Minibinder variants against the fimbrial subunit StfF

The target was the putative minor fimbrial subunit StfF from Serratia.

Target sequence: MTFRGTLIEPPACSINNGEDIDVDFGERVGIKKVNGVNYLQPVSYRITCEPSASKWNMTLAVIGTQAAYDKAAVRTDVTDLGIRLIQNGKPFELNLPIPVNPASPPKLEAVPVQRPGATLEEGKFVATATLQAVYQ

Starting binder sequence: QPSRPPEAYLVFEAASLAPDNGRPSPESVERWRAWRREARAYFRARFPGLSPEERLAALAAFRRAHQ

Here is the predicted structure of the unmutated complex.
Amino acid sequence: MTFRGTLIEPPACSINNGEDIDVDFGERVGIKKVNGVNYLQPVSYRITCEPSASKWNMTLAVIGTQAAYDKAAVRTDVTDLGIRLIQNGKPFELNLPIPVNPASPPKLEAVPVQRPGATLEEGKFVATATLQAVYQ
Amino acid sequence: QPSRPPEAYLVFEAASLAPDNGRPSPESVERWRAWRREARAYFRARFPGLSPEERLAALAAFRRAHQ
């Protein structure tokens, strides 16, 4: 007996129409003002799916290199400076998927943080992460 | 091969991380903007499929090389 079945793929979705999501904290971030409150920025993004997407369980995750002092913070190229991700006012822990409705995606925000007791270096900074949708 | 899950890259940047009593000069801001534009074009063209960690390391190295 040979088993035959149709493989059903989840509906097609895209995040931000396949474009990068840029978060600009402005031209100047004051070292002594980095405290997890100042410089909060929206992370503007969209999830666009085929109409049948509501039938599927979807999760959203931020994939990146976690800062040791903050589970929701992505490491930057500056030692002890991280970028904390926030979903609907709550920490968005890196590498930990959360359930989402693609028709009403969570509000995302980002804010600079630092390791307690750090002495941040002057200079430019950059960080990157991946926003990833997965369905079941 | 199944397609990859939908994803987008998050890029977090600022012109300068500086003491509270200073601000970057207009010239410094313009240099930073030019560098940012070049770096993004460079990596988008050359490093598809890199992990976020790999991209951060490559971008930081590119930034150091163009300081």

All structures and effects described here were predicted by computation, and none was measured in an experiment.

Step 1. Y9Q/D20E changed the binder's strand and the loop after it. The starting design had no reliable placement on the target, so its contacts were unknown. Predicted affinity stayed about level, and the start remained the working design. Q9 made a backbone hydrogen bond with target I21 and also bonded to target T130, while E20 made a backbone-mediated bond to target R28. These polar contacts were apparently not enough to help.

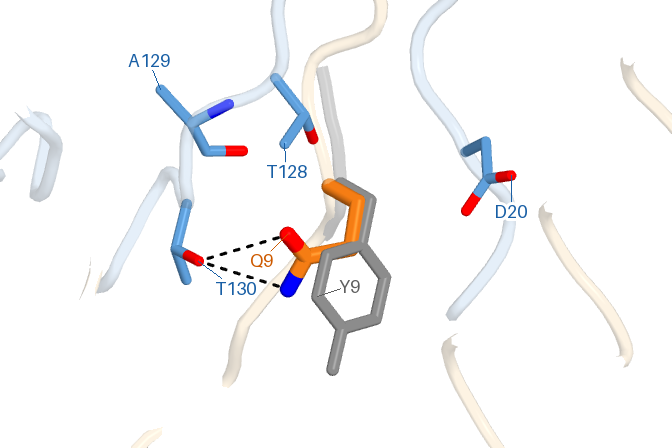
Y9Q, with the old side chain in gray, the new one in orange, and target D20, T128, A129 and T130 in blue. Each close-up shows one of several predicted models, with close polar atoms joined by dashes; the discussion ignores those that don't recur across predictions.

Step 2. E7A/D20E removed an acid from the strand and lengthened one in the loop, neither with known partners. The pair was predicted to leave binding much as it was, and was dropped. The binder's placement remained uncertain.

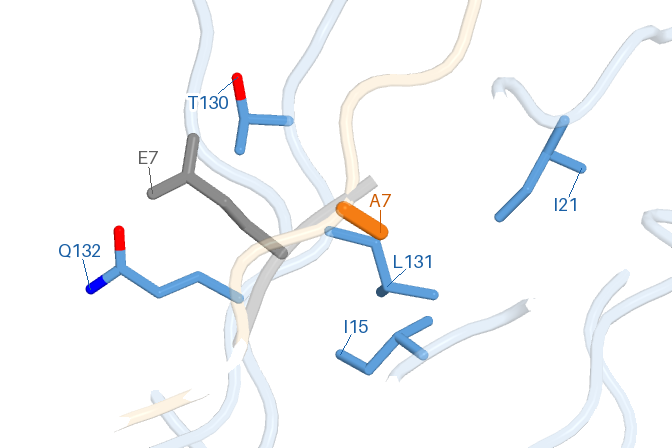
E7A beside target I15, I21, T130, L131 and Q132.

Step 3. R63D reversed a charge in the binder's second helix, where the arginine had no assignable contacts. Predicted affinity barely moved, and the change was not kept. With no settled complex, this said little about the charge preferred there.

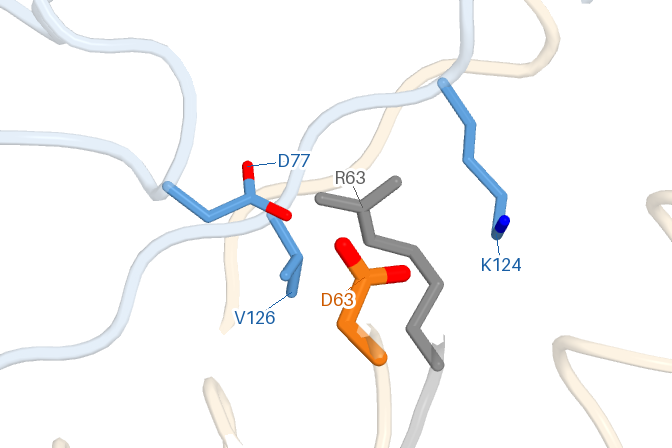
R63D with target D77, K124 and V126.

Step 4. L59M put a more flexible hydrophobic side chain in place of a second-helix leucine whose partners were unknown. Predicted binding was essentially unchanged, so leucine stayed. The methionine could not be reliably located on the target either.

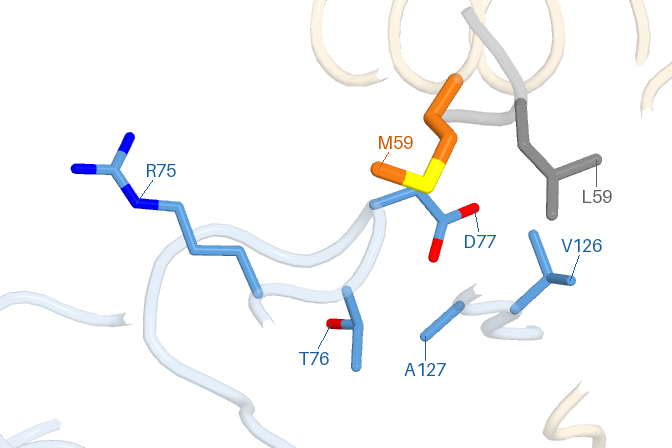
L59M near target R75, T76, D77, V126 and A127, with the old binder laid onto the new pose.

Step 5. E7S/A18Y placed a small polar residue in the strand and an aromatic one in the following loop, again at positions without known contacts. This made no appreciable difference to predicted affinity and was set aside. No dependable binding arrangement emerged.

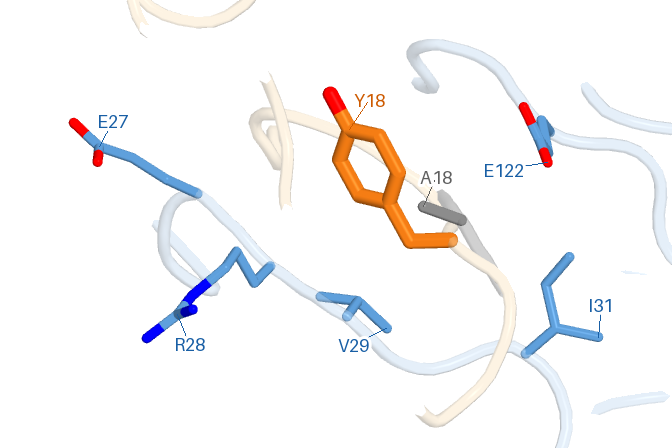
A18Y among target E27, R28, V29, I31 and E122.

Step 6. R40M/P52K took a positive charge from the first helix and added one early in the second. Neither old residue had established partners. The pair was predicted to weaken binding and was dropped. As the variant also lacked a trustworthy placement, contacts could not explain the loss.

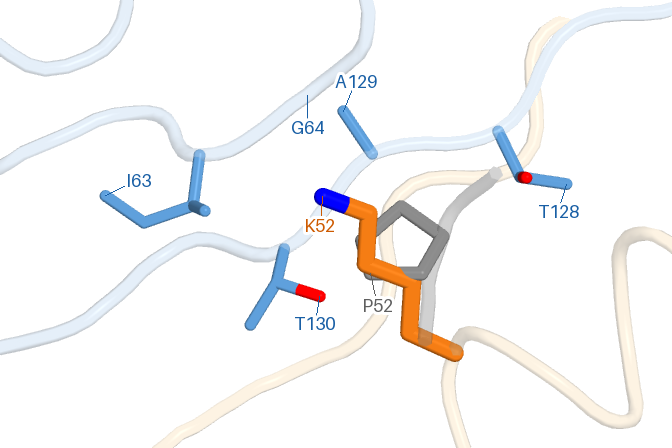
P52K with target I63, G64, T128, A129 and T130.

Step 7. Y9L/A60V put branched aliphatic side chains into the strand and second helix, replacing residues whose contacts were unknown. Predicted affinity rose sharply, and this became the working design. The binder now had a defined position: L9 lay against target D20 and paired its backbone with target I21, while V60 rested on target D77. Leucine may have favored strand pairing and valine may have seated the helix, but neither change was tried alone.

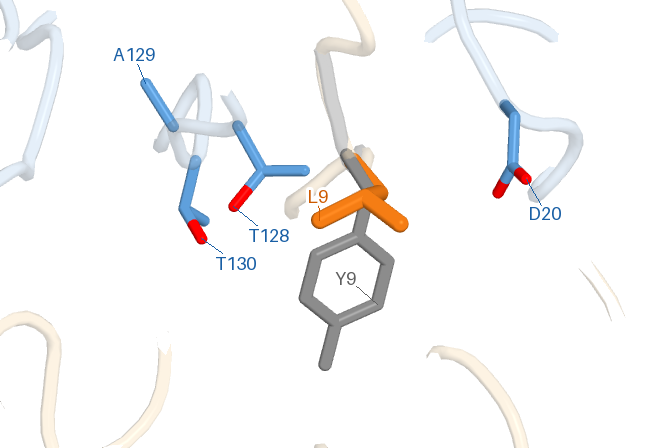
Y9L beside target D20, T128, A129 and T130.

Step 8. L56A shortened a second-helix leucine that lay against target T65 and R75. It was predicted to diminish binding greatly, and leucine was retained. A56 touched target T128 instead. Some contacts appeared elsewhere, but binder F12, L17 and W35 lost target V74, L120 and K124, respectively. The leucine's bulk probably held the helix in a position that suited the wider interface.

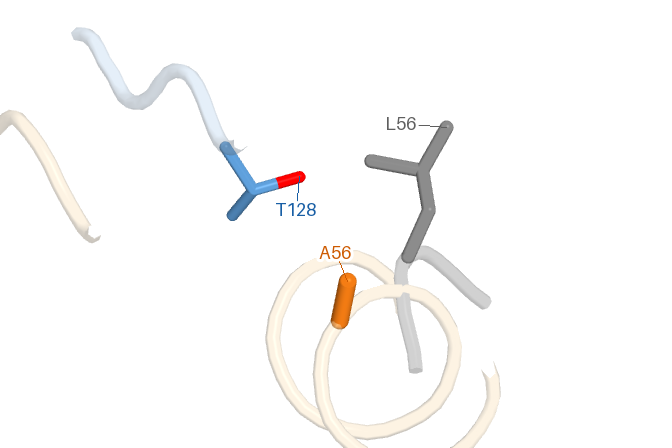
L56A and target T128, with the old binder laid onto the new pose.

Step 9. P52D replaced a second-helix proline that sat against target G64 and made a backbone-mediated hydrogen bond to target T65. Predicted affinity fell steeply, so proline stayed. D52 kept both interactions and also touched target I63, leaving the loss unexplained by contacts. Proline's rigidity or lack of charge may have mattered, which would also fit the paired change in step 6.

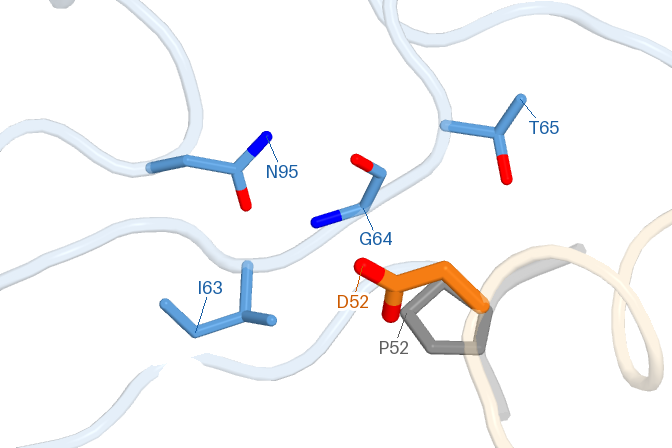
P52D near target I63, G64, T65 and N95.

Step 10. L9R introduced a positive charge where leucine touched target D20 and paired with the backbone of target I21. The change was predicted to weaken binding substantially and was discarded. R9 kept these contacts and added a salt bridge to target D20. Amid other shifts, however, binder F12, L17 and F47 lost target V74, L120 and T128, respectively. The salt bridge apparently could not make up for disturbed packing elsewhere.

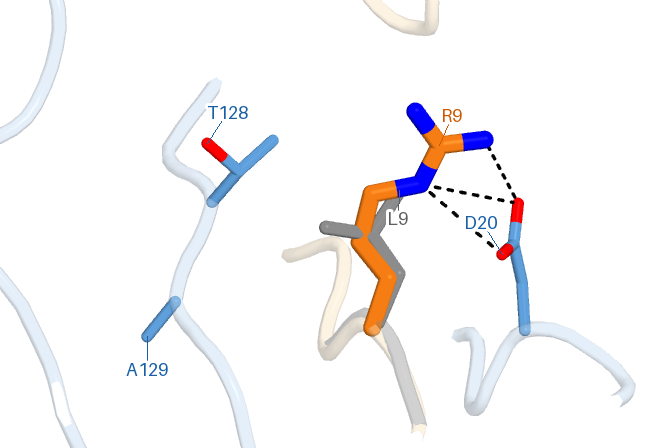
L9R with target D20, T128 and A129.

Step 11. N21G removed a loop side chain that only grazed target R28 and K33. It was predicted to strengthen binding and joined the working design. G21 made a backbone-mediated hydrogen bond to target R28, although binder S16 lost its backbone bond with target E27. Glycine allows backbone angles that are difficult for other residues, which may have let the loop fit more comfortably.

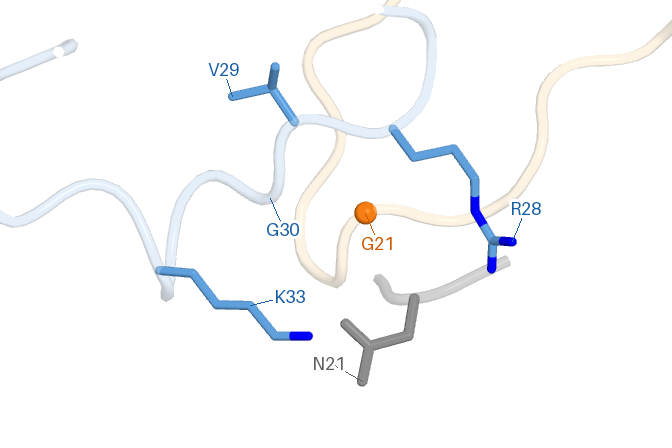
N21G beside target R28, V29, G30 and K33.

Step 12. A18F/E53Q enlarged a loop alanine whose backbone paired with target V29 and I31, and neutralized a second-helix glutamate with a backbone-mediated bond to target T65. Predicted affinity fell markedly, and neither change was kept. F18 preserved the pairing without gaining partners, Q53 only brushed target T65, and binder G21 lost its bond to target R28. Either a displaced loop or a loosened helix could have been responsible.

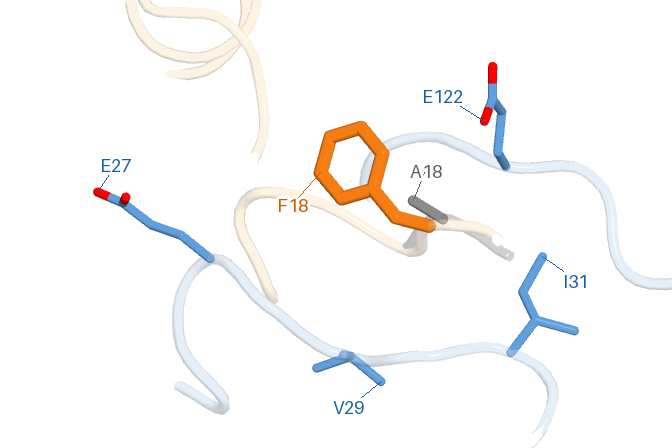
A18F with target E27, V29, I31 and E122.

Step 13. E13D shortened a strand acid that sat near the like-charged target D22 and paired its backbone with target V23 and F25. Predicted affinity held roughly steady, and glutamate stayed. D13 kept the pairing and touched target V126, but now lay near target D24. One repulsion seemed to have been traded for another.

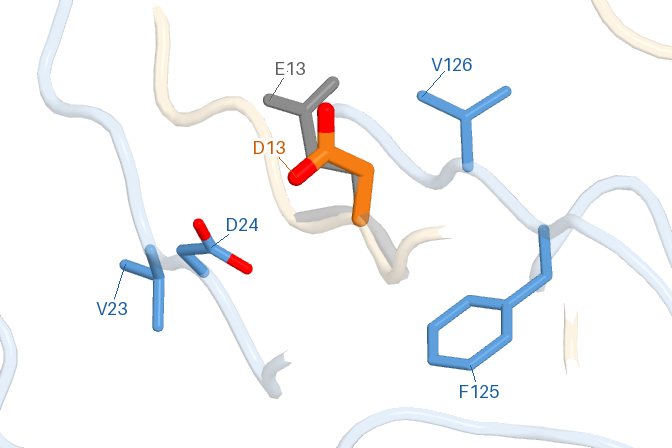
E13D among target V23, D24, F125 and V126.

Step 14. R64K altered a second-helix arginine that formed a salt bridge with target E121. Little effect on binding was predicted, and the working design kept arginine. K64 had no lasting contact with the target, suggesting that this bridge contributed little.

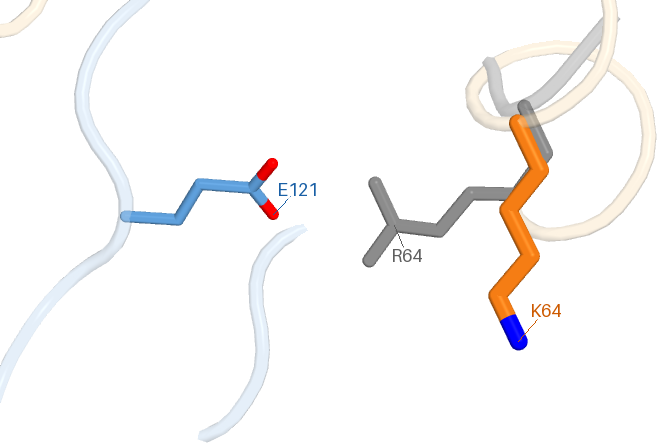
R64K and target E121.

Step 15. A8K put a long, charged side chain where a strand alanine nestled against target I15 and I21 and paired with the backbone of target L131. This was predicted to diminish binding and was not adopted. K8 retained target I15 and L131 but left I21, reaching target G18 and E19 and bonding to the former's backbone. Binder P6 also lost its packing against target A133. The hydrophobic site probably suited a small nonpolar residue better.

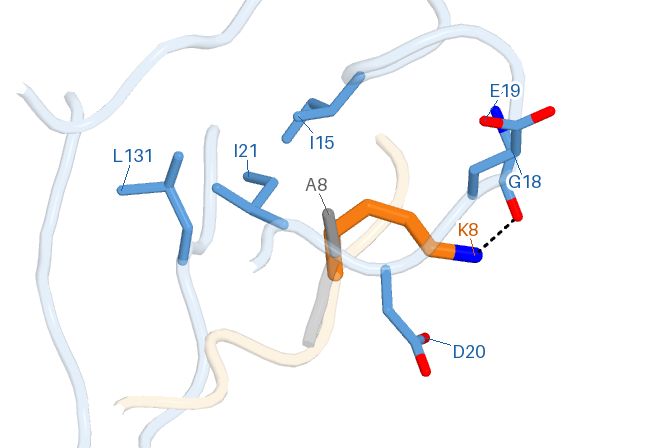
A8K near target I15, G18, E19, I21 and L131.

Step 16. A15P changed the residue just after the strand, where alanine touched target E27 and shared a backbone hydrogen bond with target G26. The change was predicted to boost binding and was carried forward. Proline, which has no amide hydrogen, gave up that bond but lay against both target residues. Binder R23 gained a salt bridge with target E27, while binder A14 lost contact with target F25. Stiffening the entrance to the loop may have outweighed these losses.

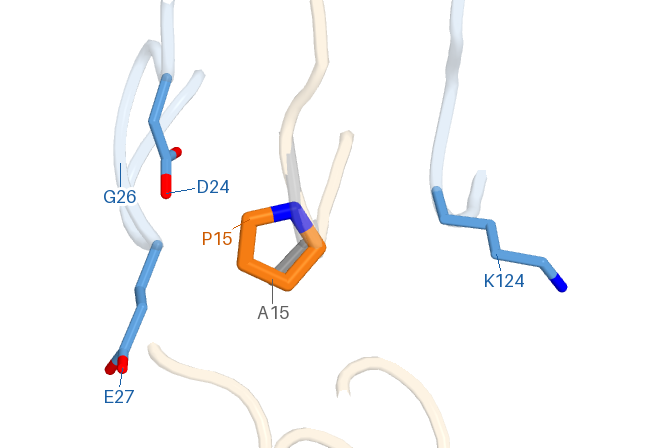
A15P with target D24, G26, E27 and K124.

Step 17. F12V shrank a strand phenylalanine surrounded by target V23, F25, V74, I83, L85, A110 and A127. Predicted affinity fell, and phenylalanine was retained. V12 kept the backbone bond with target A127, but its packing extended only to target V23, F25 and I83. It probably left the hydrophobic pocket partly empty.

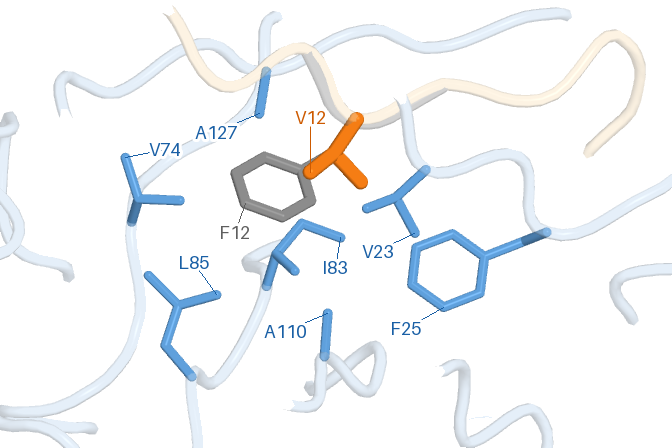
F12V among target V23, F25, V74, I83, L85, A110 and A127.

The best design of the series carried Y9L/A15P/N21G/A60V and was predicted to bind far more strongly than the start.

Final binder sequence: QPSRPPEALLVFEAPSLAPDGGRPSPESVERWRAWRREARAYFRARFPGLSPEERLAALVAFRRAHQ

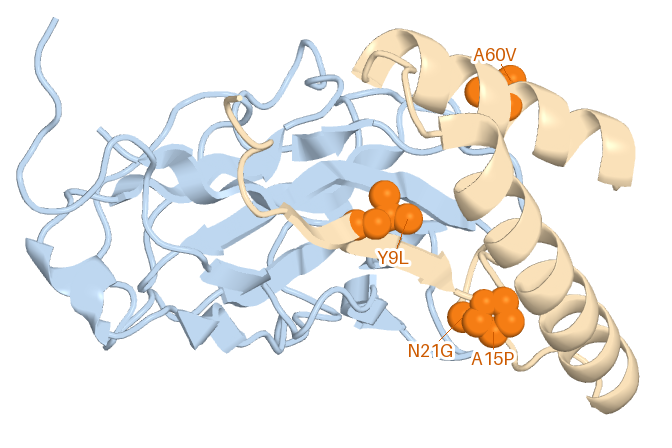
The whole final complex, with the target in pale blue, the binder in pale orange, and side chains that differ from the start as orange spheres.

The predictions favored a binder strand that paired its backbone on both sides, with target I21 to F25 and target F125 to A133, while turning nonpolar side chains into the target. Size appeared to matter: small A8 suited target I15 and I21, binder L10 met target I21, V62, A129 and L131, and aromatic F12 filled a broad pocket. At binder position 9, leucine was strongly preferred to arginine despite the neighboring target acid.

In the binder's loop, the predictions favored proline at 15 and glycine at 21, with L17 against hydrophobic target V29, I31, L120 and F125. In its second helix they favored P52 beside target G64 and a bulky aliphatic residue at 56 against target T65 and R75. Binder V60 touched target D77, but its separate contribution was unknown. The changes to avoid were shrinking binder positions 12 or 56, the charged replacements A8K, L9R and P52D, and the pairs A18F/E53Q and R40M/P52K. An added salt bridge or hydrogen bond did not by itself raise predicted affinity.